# Mutating a minibinder against a bacterial phosphoesterase

The target is a bacterial phosphoesterase.

Target sequence: MSKWIIVSDNHTESGVLYQIYEMHPDADVYLHLGDSEFAYDDTELSLFNRVKGNCDFYPEFENEAVAKYNDVKAFYTHGHLYQVNRTRDLLAEKGLELGCLFAFYGHTHVAKYEYINGVHVINPGSISQSRSSMEETYAEVIIDDQTLHGTINFKNRHHETISHTTF

Starting binder: QPMTIAEQLAELERRIAYKKYYLVRFIKIAGQVRESNKEFHREEIQALKDEIERLIAEYEAVKAQQ

Backbone model:
Amino acid sequence: MSKWIIVSDNHTESGVLYQIYEMHPDADVYLHLGDSEFAYDDTELSLFNRVKGNCDFYPEFENEAVAKYNDVKAFYTHGHLYQVNRTRDLLAEKGLELGCLFAFYGHTHVAKYEYINGVHVINPGSISQSRSSMEETYAEVIIDDQTLHGTINFKNRHHETISHTTF
Amino acid sequence: QPMTIAEQLAELERRIAYKKYYLVRFIKIAGQVRESNKEFHREEIQALKDEIERLIAEYEAVKAQQ
Repeated sequence: MSKWIIVSDNHTESGVLYQIYEMHPDADVYLHLGDSEFAYDDTELSLFNRVKGNCDFYPEFENEAVAKYNDVKAFYTHGHLYQVNRTRDLLAEKGLELGCLFAFYGHTHVAKYEYINGVHVINPGSISQSRSSMEETYAEVIIDDQTLHGTINFKNRHHETISHTTF
Repeated sequence: QPMTIAEQLAELERRIAYKKYYLVRFIKIAGQVRESNKEFHREEIQALKDEIERLIAEYEAVKAQQ
């Protein structure tokens, strides 16, 4: 079993990433999908593997990356370069091309799960500024590394699961 | 927006207090960290200590401008 913590779009809010890390010290992977507006080497942000959002300006940020734990691969990007407001098909195609089980994106501030062409496409929402009827969220993904089945938990700022999906 | 010296000192005090708070909490949870992440967690504790020292030095430098 592996545990992945996925957070995005905290837009200058400090402290929230420390709290998430502290609540999940047993996680195997910590990803930040962009728009922290922090320095790349900020102590709090450095707890997470992180990519560049459209509001991040430091050159050290990569636009996209692949995370791997055991035999599970995930493509992750902010999404502003992939038309994620219109479609997730480009994101899923990239994930499939790279042999990834997951494609994580942010940018829209809307927590969402979609299964597209064999890729689990997940937006954790914004931890600071939700743009949907769902409150501010991050995602916890728990996966059985042998069967590749798992659970996607959308957690609020109190670290309570407010929505979940099995796959 | 430029900050006054007093505002800079207040902001540094808030940041120092905030990082000290998390340093204590990270030390308390160290036994709950997954074994494969324990070295990383120790490195993050040290990074918090180093950041606190850097912020204290910055505070003293700004204070000396009064």

Every structure and binding outcome here comes from computation, not experiment.

## N to I at position 37

My guess is that N to I at position 37 greatly weakens predicted binding. In the starting design, our first template, this helix 2 asparagine hydrogen-bonds to the backbone of target A27. Isoleucine cannot make that bond, which may be why the candidate finds no reliable pose. N37 stays.

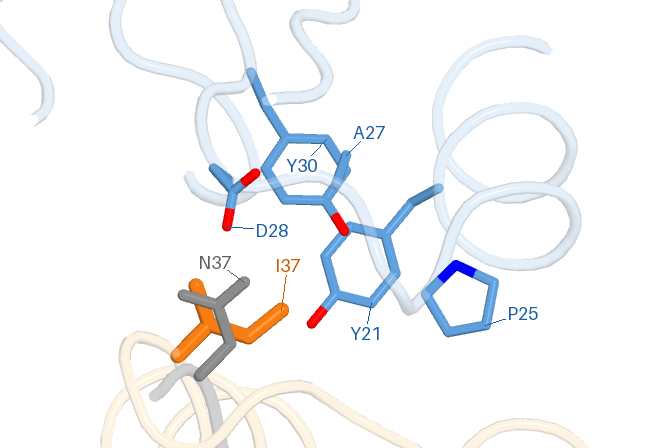
N to I at position 37, with the old side chain gray, the new one orange, and target Y21, P25, A27, D28 and Y30 blue. The close-ups each come from a single predicted structure, whose polar contacts are dashed; the text counts only contacts that most of the models share.

## F to H at position 40

The predicted interface with F to H at position 40 is better than the template's. On helix 2, phenylalanine lies against target Y21 and L47. Histidine trades that packing for a hydrogen bond to the backbone of target S46, while binder N37 gains one to the backbone of target D28. Exposed backbone here seems to reward a polar partner. H40 joins the template.

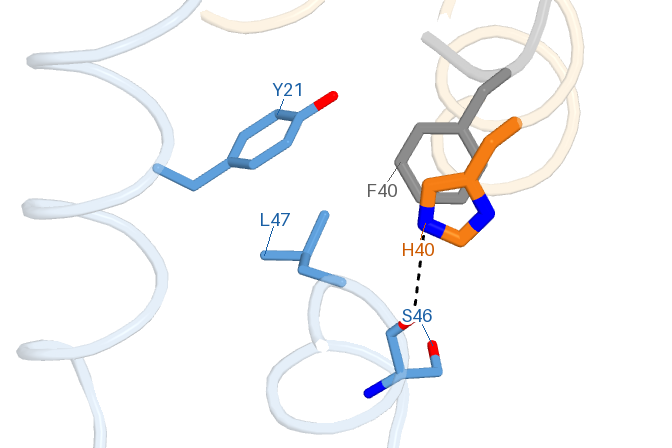
F to H at position 40, beside target Y21, S46 and L47.

## Y to F at position 22

Binding with Y to F at position 22 is predicted to be preserved. Either ring on helix 1 rests against target Y18, and phenylalanine also reaches target Q19. The hydroxyl looks dispensable, but removing it brings no clear gain, so the template keeps Y22.

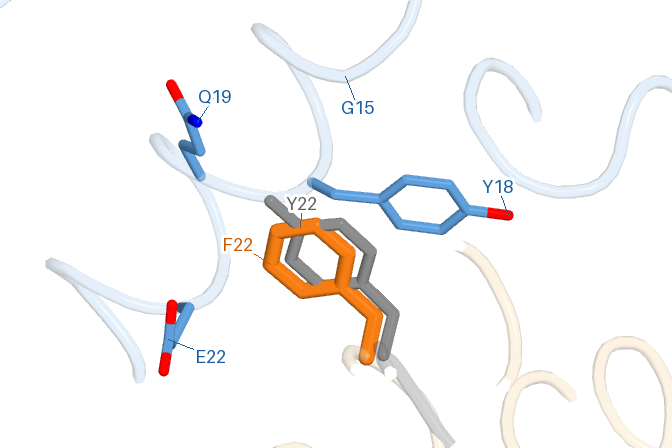
Y to F at position 22, with target G15, Y18, Q19 and E22.

## R to Q at position 25

Carrying R to Q at position 25, the candidate is expected to bind much like the template. Glutamine on helix 1 still leans on target E22 but gives up arginine's salt bridge, and binder E51 loses its hydrogen bond to target T43. Neither seems essential, perhaps because water competes for such polar groups. R25 remains.

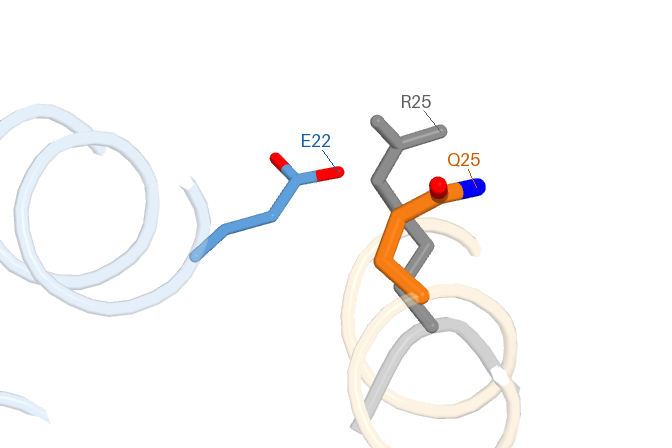
R to Q at position 25, next to target E22.

## H to N at position 40

In the variant with H to N at position 40, the modelled interaction is much weaker. The bond to the backbone of target S46 disappears, and asparagine finds no lasting partner. Binder N37 also loses its bond to target D28, and binder E44 its packing against target S46. Polarity alone appears insufficient, possibly because asparagine lacks histidine's reach. H40 stays.

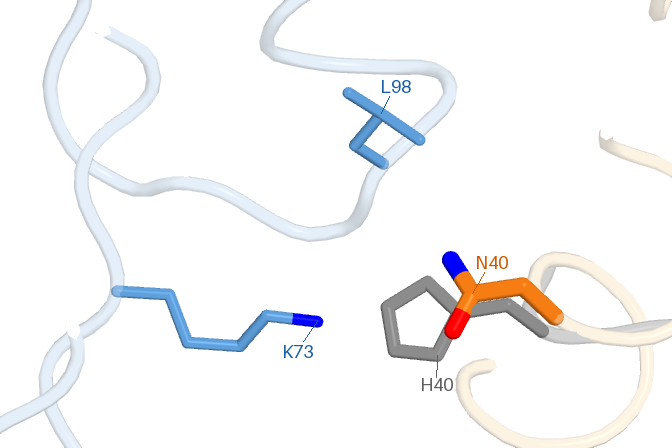
H to N at position 40, with the template laid onto the candidate's pose and target K73 and L98 drawn.

## Y to L at position 22 and A to G at position 47

I expect Y to L at position 22, with A to G at position 47, to leave binding about unchanged. Leucine keeps tyrosine's contact with target Y18, suggesting that a ring is optional. On helix 2, alanine and glycine both only graze target T43. Nearby gains and losses may cancel: binder L48 picks up target T43, for instance, as binder K19 lets it go. Neither mutation is kept.

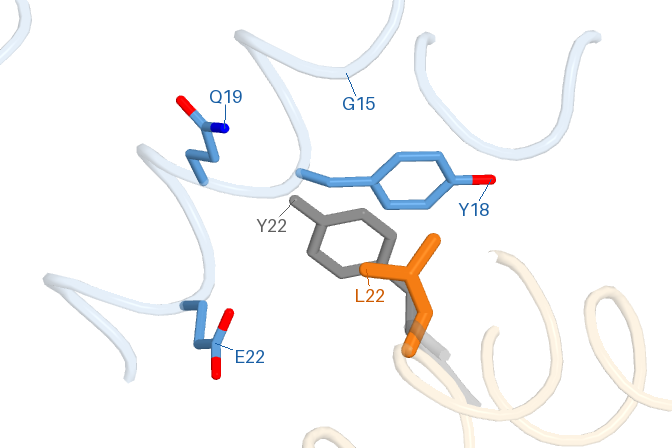
Y to L at position 22, with target G15, Y18, Q19 and E22.

## K to Q at position 19 and H to E at position 40

With K to Q at position 19 and H to E at position 40, the computed interface is far worse than the template's. K19 on helix 1 normally hydrogen-bonds to target Y18 and T43, and H40 to target S46, but this candidate cannot be placed with confidence. Both mutations make the binder more negative against an acidic surface, a plausible cause, though their effects cannot be separated. Both are dropped.

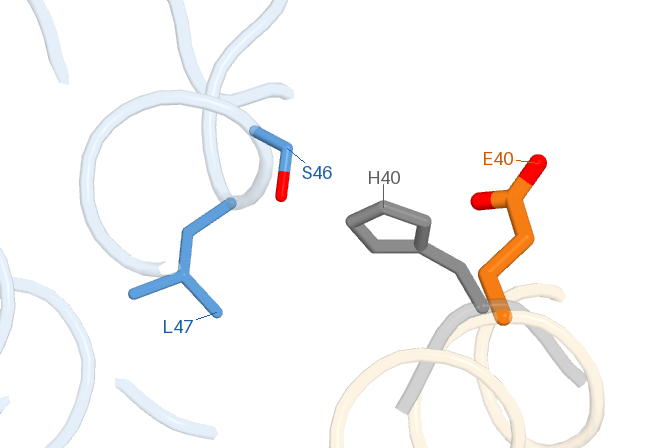
H to E at position 40, with the candidate laid onto the template's pose beside target S46 and L47.

## S to H at position 36

Predicted binding improves with S to H at position 36. Serine, early in helix 2, only brushes target Y69. Histidine packs against target Y69 and D28 and hydrogen-bonds to the D28 backbone, so its polar ring probably spans a gap that serine cannot. H36 enters the template alongside H40.

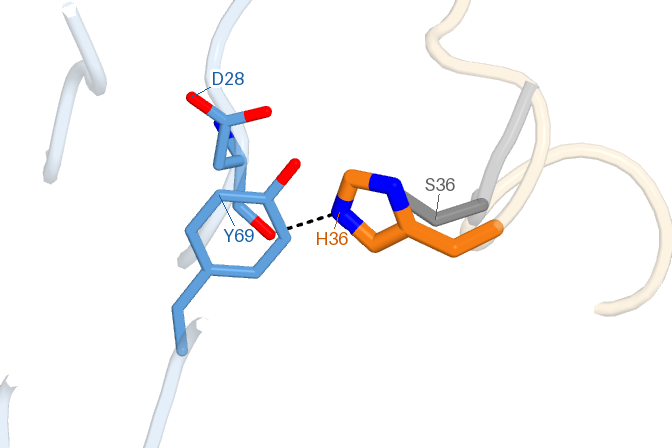
S to H at position 36, beside target D28 and Y69.

## L to I at position 48

With L to I at position 48, the candidate is predicted to bind about as well as the template. Both isomers reach target Y18 from helix 2, so this hydrophobic contact seems indifferent to where the chain branches. L48 is retained.

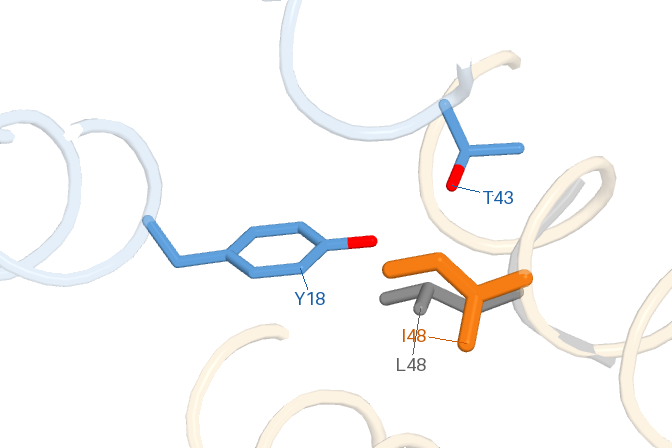
L to I at position 48, with target Y18 and T43.

## F to Y at position 26 and I to K at position 29

In the variant with F to Y at position 26 and I to K at position 29, the predicted interaction is greatly weakened. On helix 1, tyrosine keeps phenylalanine's packing against target Y18, Y21 and L47, adding contact with target E22 and a bond to the target Y18 backbone. Lysine gains a salt bridge and a backbone bond with target E22 but loses isoleucine's contact with target P25. Binder Y18 also parts from target G15.

The new polar contacts look attractive, but may not repay the cost of stripping water from a hydroxyl and a charge. Either mutation could be responsible, and neither is kept.

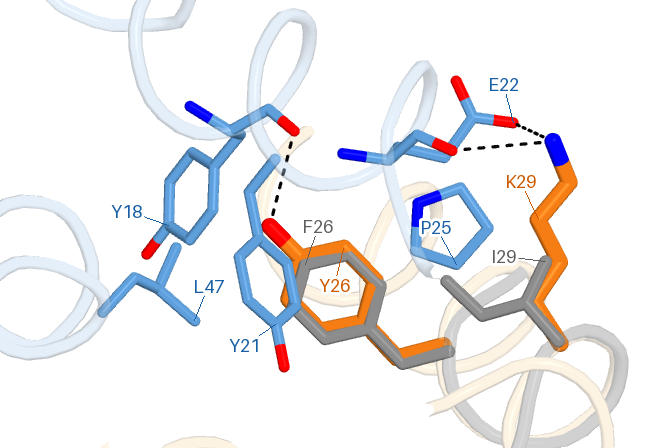
F to Y at position 26 and I to K at position 29, with target Y18, Y21, E22, P25 and L47.

## Y to I at position 22 and V to Q at position 33

My prediction is that Y to I at position 22, with V to Q at position 33, sharply weakens binding. Position 22 loses its hold on target Y18, and loop position 33 its faint contact with target Y21 and P25. The binder shifts, breaking hydrogen bonds to target G15 and S46. Since leucine and phenylalanine are tolerated at 22, isoleucine's branching near the backbone may be at fault, or else the loop mutation. The template stands.

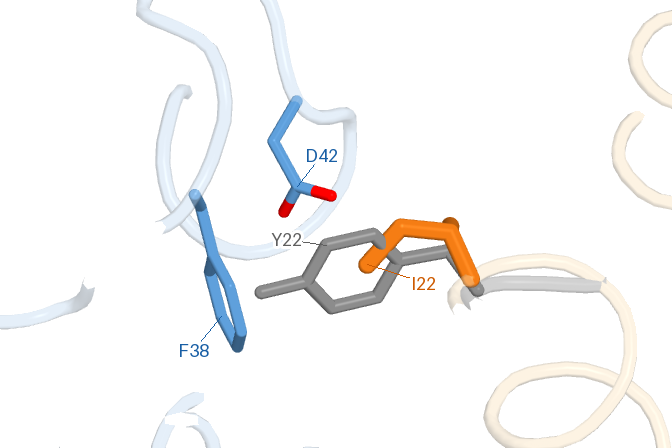
Y to I at position 22, with the template laid onto the candidate's pose and target F38 and D42 drawn.

## R to K at position 34

The modelled interface for R to K at position 34 is about equal to the template's. From the loop, lysine reproduces arginine's packing against target D26 and salt bridge to target D28, adding a bond to the D26 backbone. Either positive side chain seems to serve, and R34 stays.

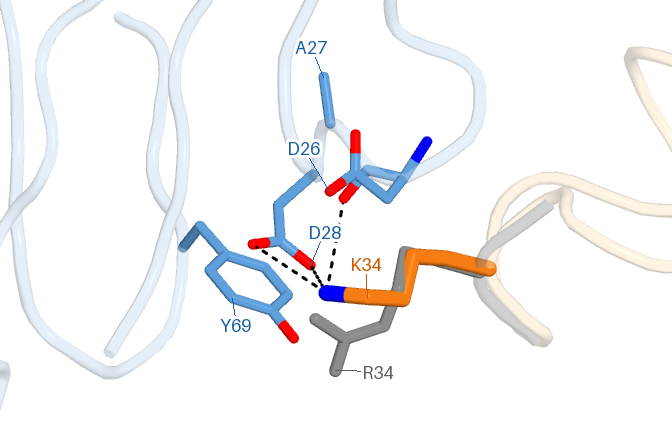
R to K at position 34, with target D26, A27, D28 and Y69.

## I to L at position 29

Binding is expected to hold steady with I to L at position 29. Leucine covers target E22 and P25 as isoleucine does, and also touches target Y21 without evident benefit. A similarly sized nonpolar side chain appears sufficient. The template keeps I29.

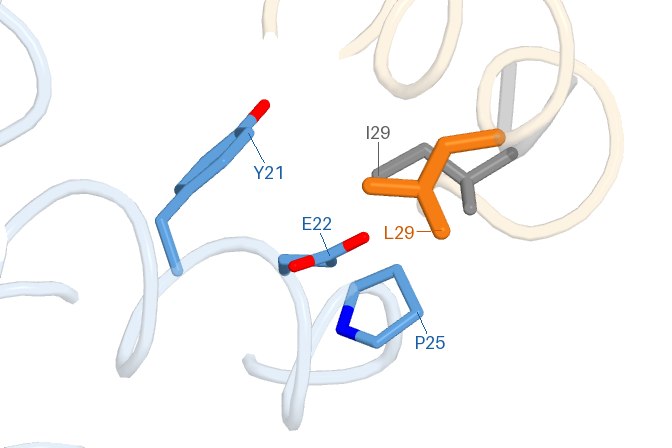
I to L at position 29, against target Y21, E22 and P25.

## Y to Q at position 18 and E to D at position 51

Carrying Y to Q at position 18 and E to D at position 51, the candidate is predicted to bind more strongly than the template. On helix 1, glutamine retains contact with target Y18 but gives up tyrosine's hydrogen bonds to target G15 and E44. On helix 2, the shorter aspartate preserves the bond to target T43.

Meanwhile, binder Y22 gains packing against target Q19, and binder A47 and L48 against target T43. Smaller side chains may let the helices settle closer, though neither mutation can be credited alone. Both join the template.

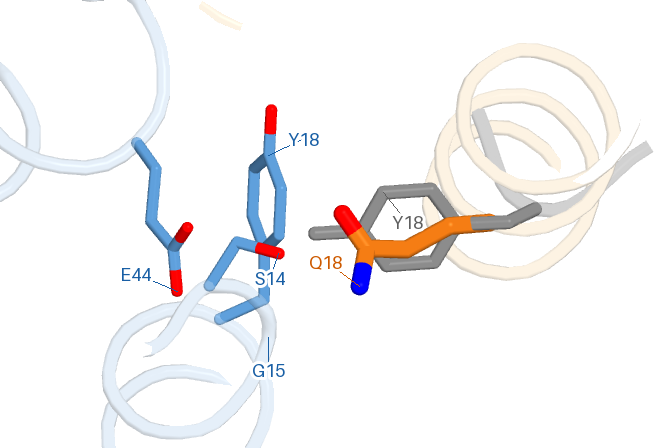
Y to Q at position 18, with target S14, G15, Y18 and E44.

## Q to W at position 32 and E to L at position 44

In the variant with Q to W at position 32 and E to L at position 44, the computed interaction is preserved. Tryptophan, late in helix 1, meets only target P25, as glutamine does. Leucine on helix 2 keeps glutamate's contact with target L47 but loses target S46. The extra hydrophobicity brings no apparent net gain, and neither mutation is adopted.

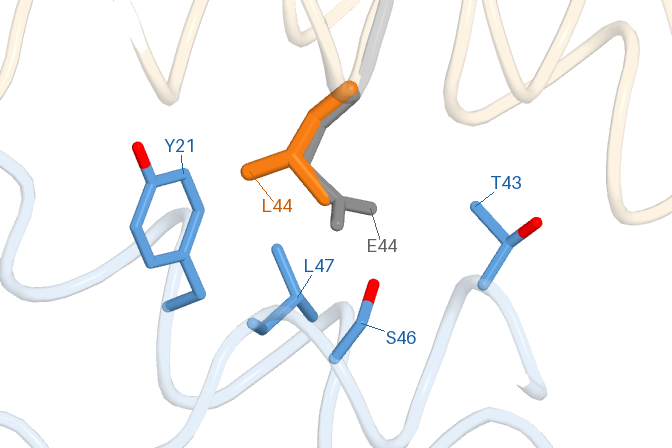
E to L at position 44, with target Y21, T43, S46 and L47.

## H to Q at position 36 and L to F at position 48

I expect H to Q at position 36, with L to F at position 48, to weaken binding severely. Glutamine hydrogen-bonds to target D28 and Y69 but lacks histidine's packing and backbone bond. Phenylalanine keeps leucine's contact with target Y18 while losing target T43. The missing ring at 36, the added bulk at 48, or both could explain this. H36 and L48 remain.

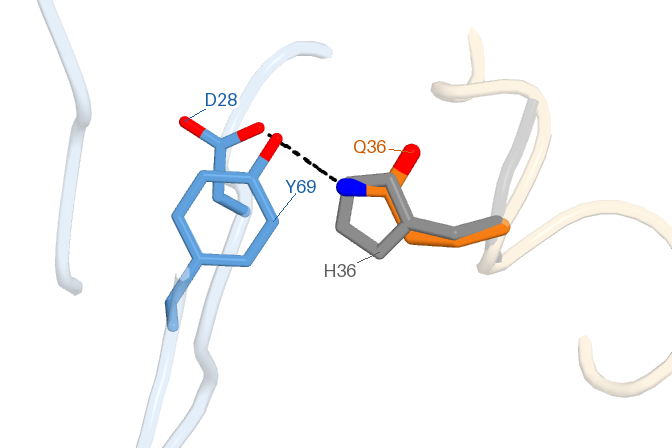
H to Q at position 36, beside target D28 and Y69.

## E to R at position 44

The predicted interface with E to R at position 44 roughly matches the template's. Arginine lies against target S46 and L47 just as glutamate does, while binder H40 gains packing and a backbone bond with target L47. Tolerance of the reversal suggests that charge matters little here. Binder E44 stays.

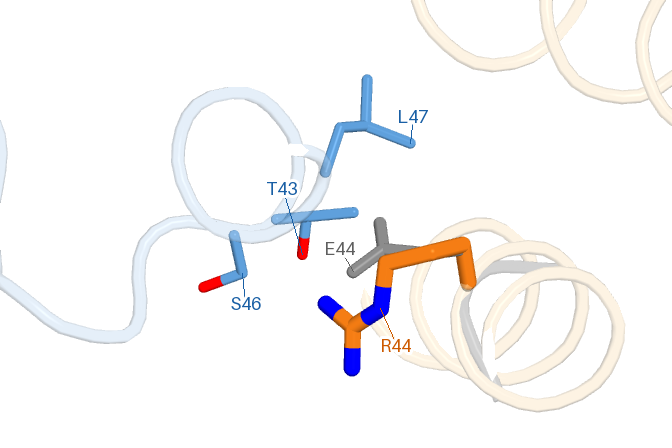
E to R at position 44, with target T43, S46 and L47.

## What this target wants from a binder

The best design, predicted to bind far better than the start, combines Y to Q at position 18, S to H at position 36, F to H at position 40 and E to D at position 51.

Final binder: QPMTIAEQLAELERRIAQKKYYLVRFIKIAGQVREHNKEHHREEIQALKDDIERLIAEYEAVKAQQ

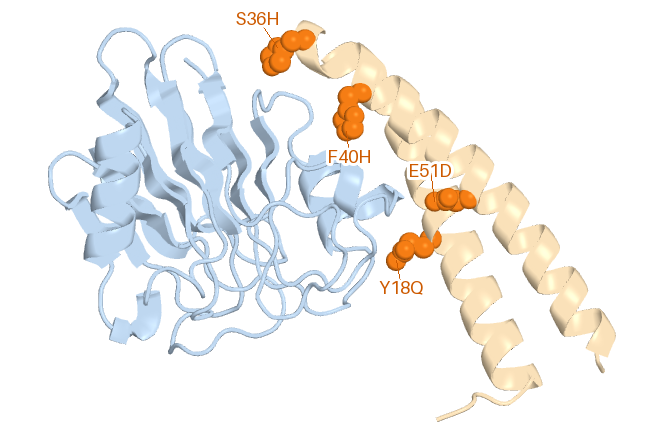
The final complex, with the target pale blue, the binder pale orange and the mutated side chains as orange spheres.

The predictions favor a largely nonpolar center, with binder Y22, F26, I29 and L48 covering the surface around target Y18, Y21, P25 and L47. Position 22 accepts tyrosine, phenylalanine or leucine, and positions 29 and 48 take leucine or isoleucine.

Around that center, they favor hydrogen bonds to the target's backbone: binder H36 to D28, N37 to A27 and D28, and H40 to S46. Each histidine improves predicted binding as a single mutation. Binder Q18 and D51 are favored as a pair, and either arginine or lysine at 34 suits target D28. Binder positions 25, 32 and 44 look permissive.

The clearest things to avoid are isoleucine at 37 and asparagine at 40. The predictions also disfavor, though only as tested pairs, binder Q19 with E40, Y26 with K29, I22 with Q33, and Q36 with F48. Extra polar contacts seem to help where side chains reach exposed backbone at the rim, and are no guarantee of gain in the packed center.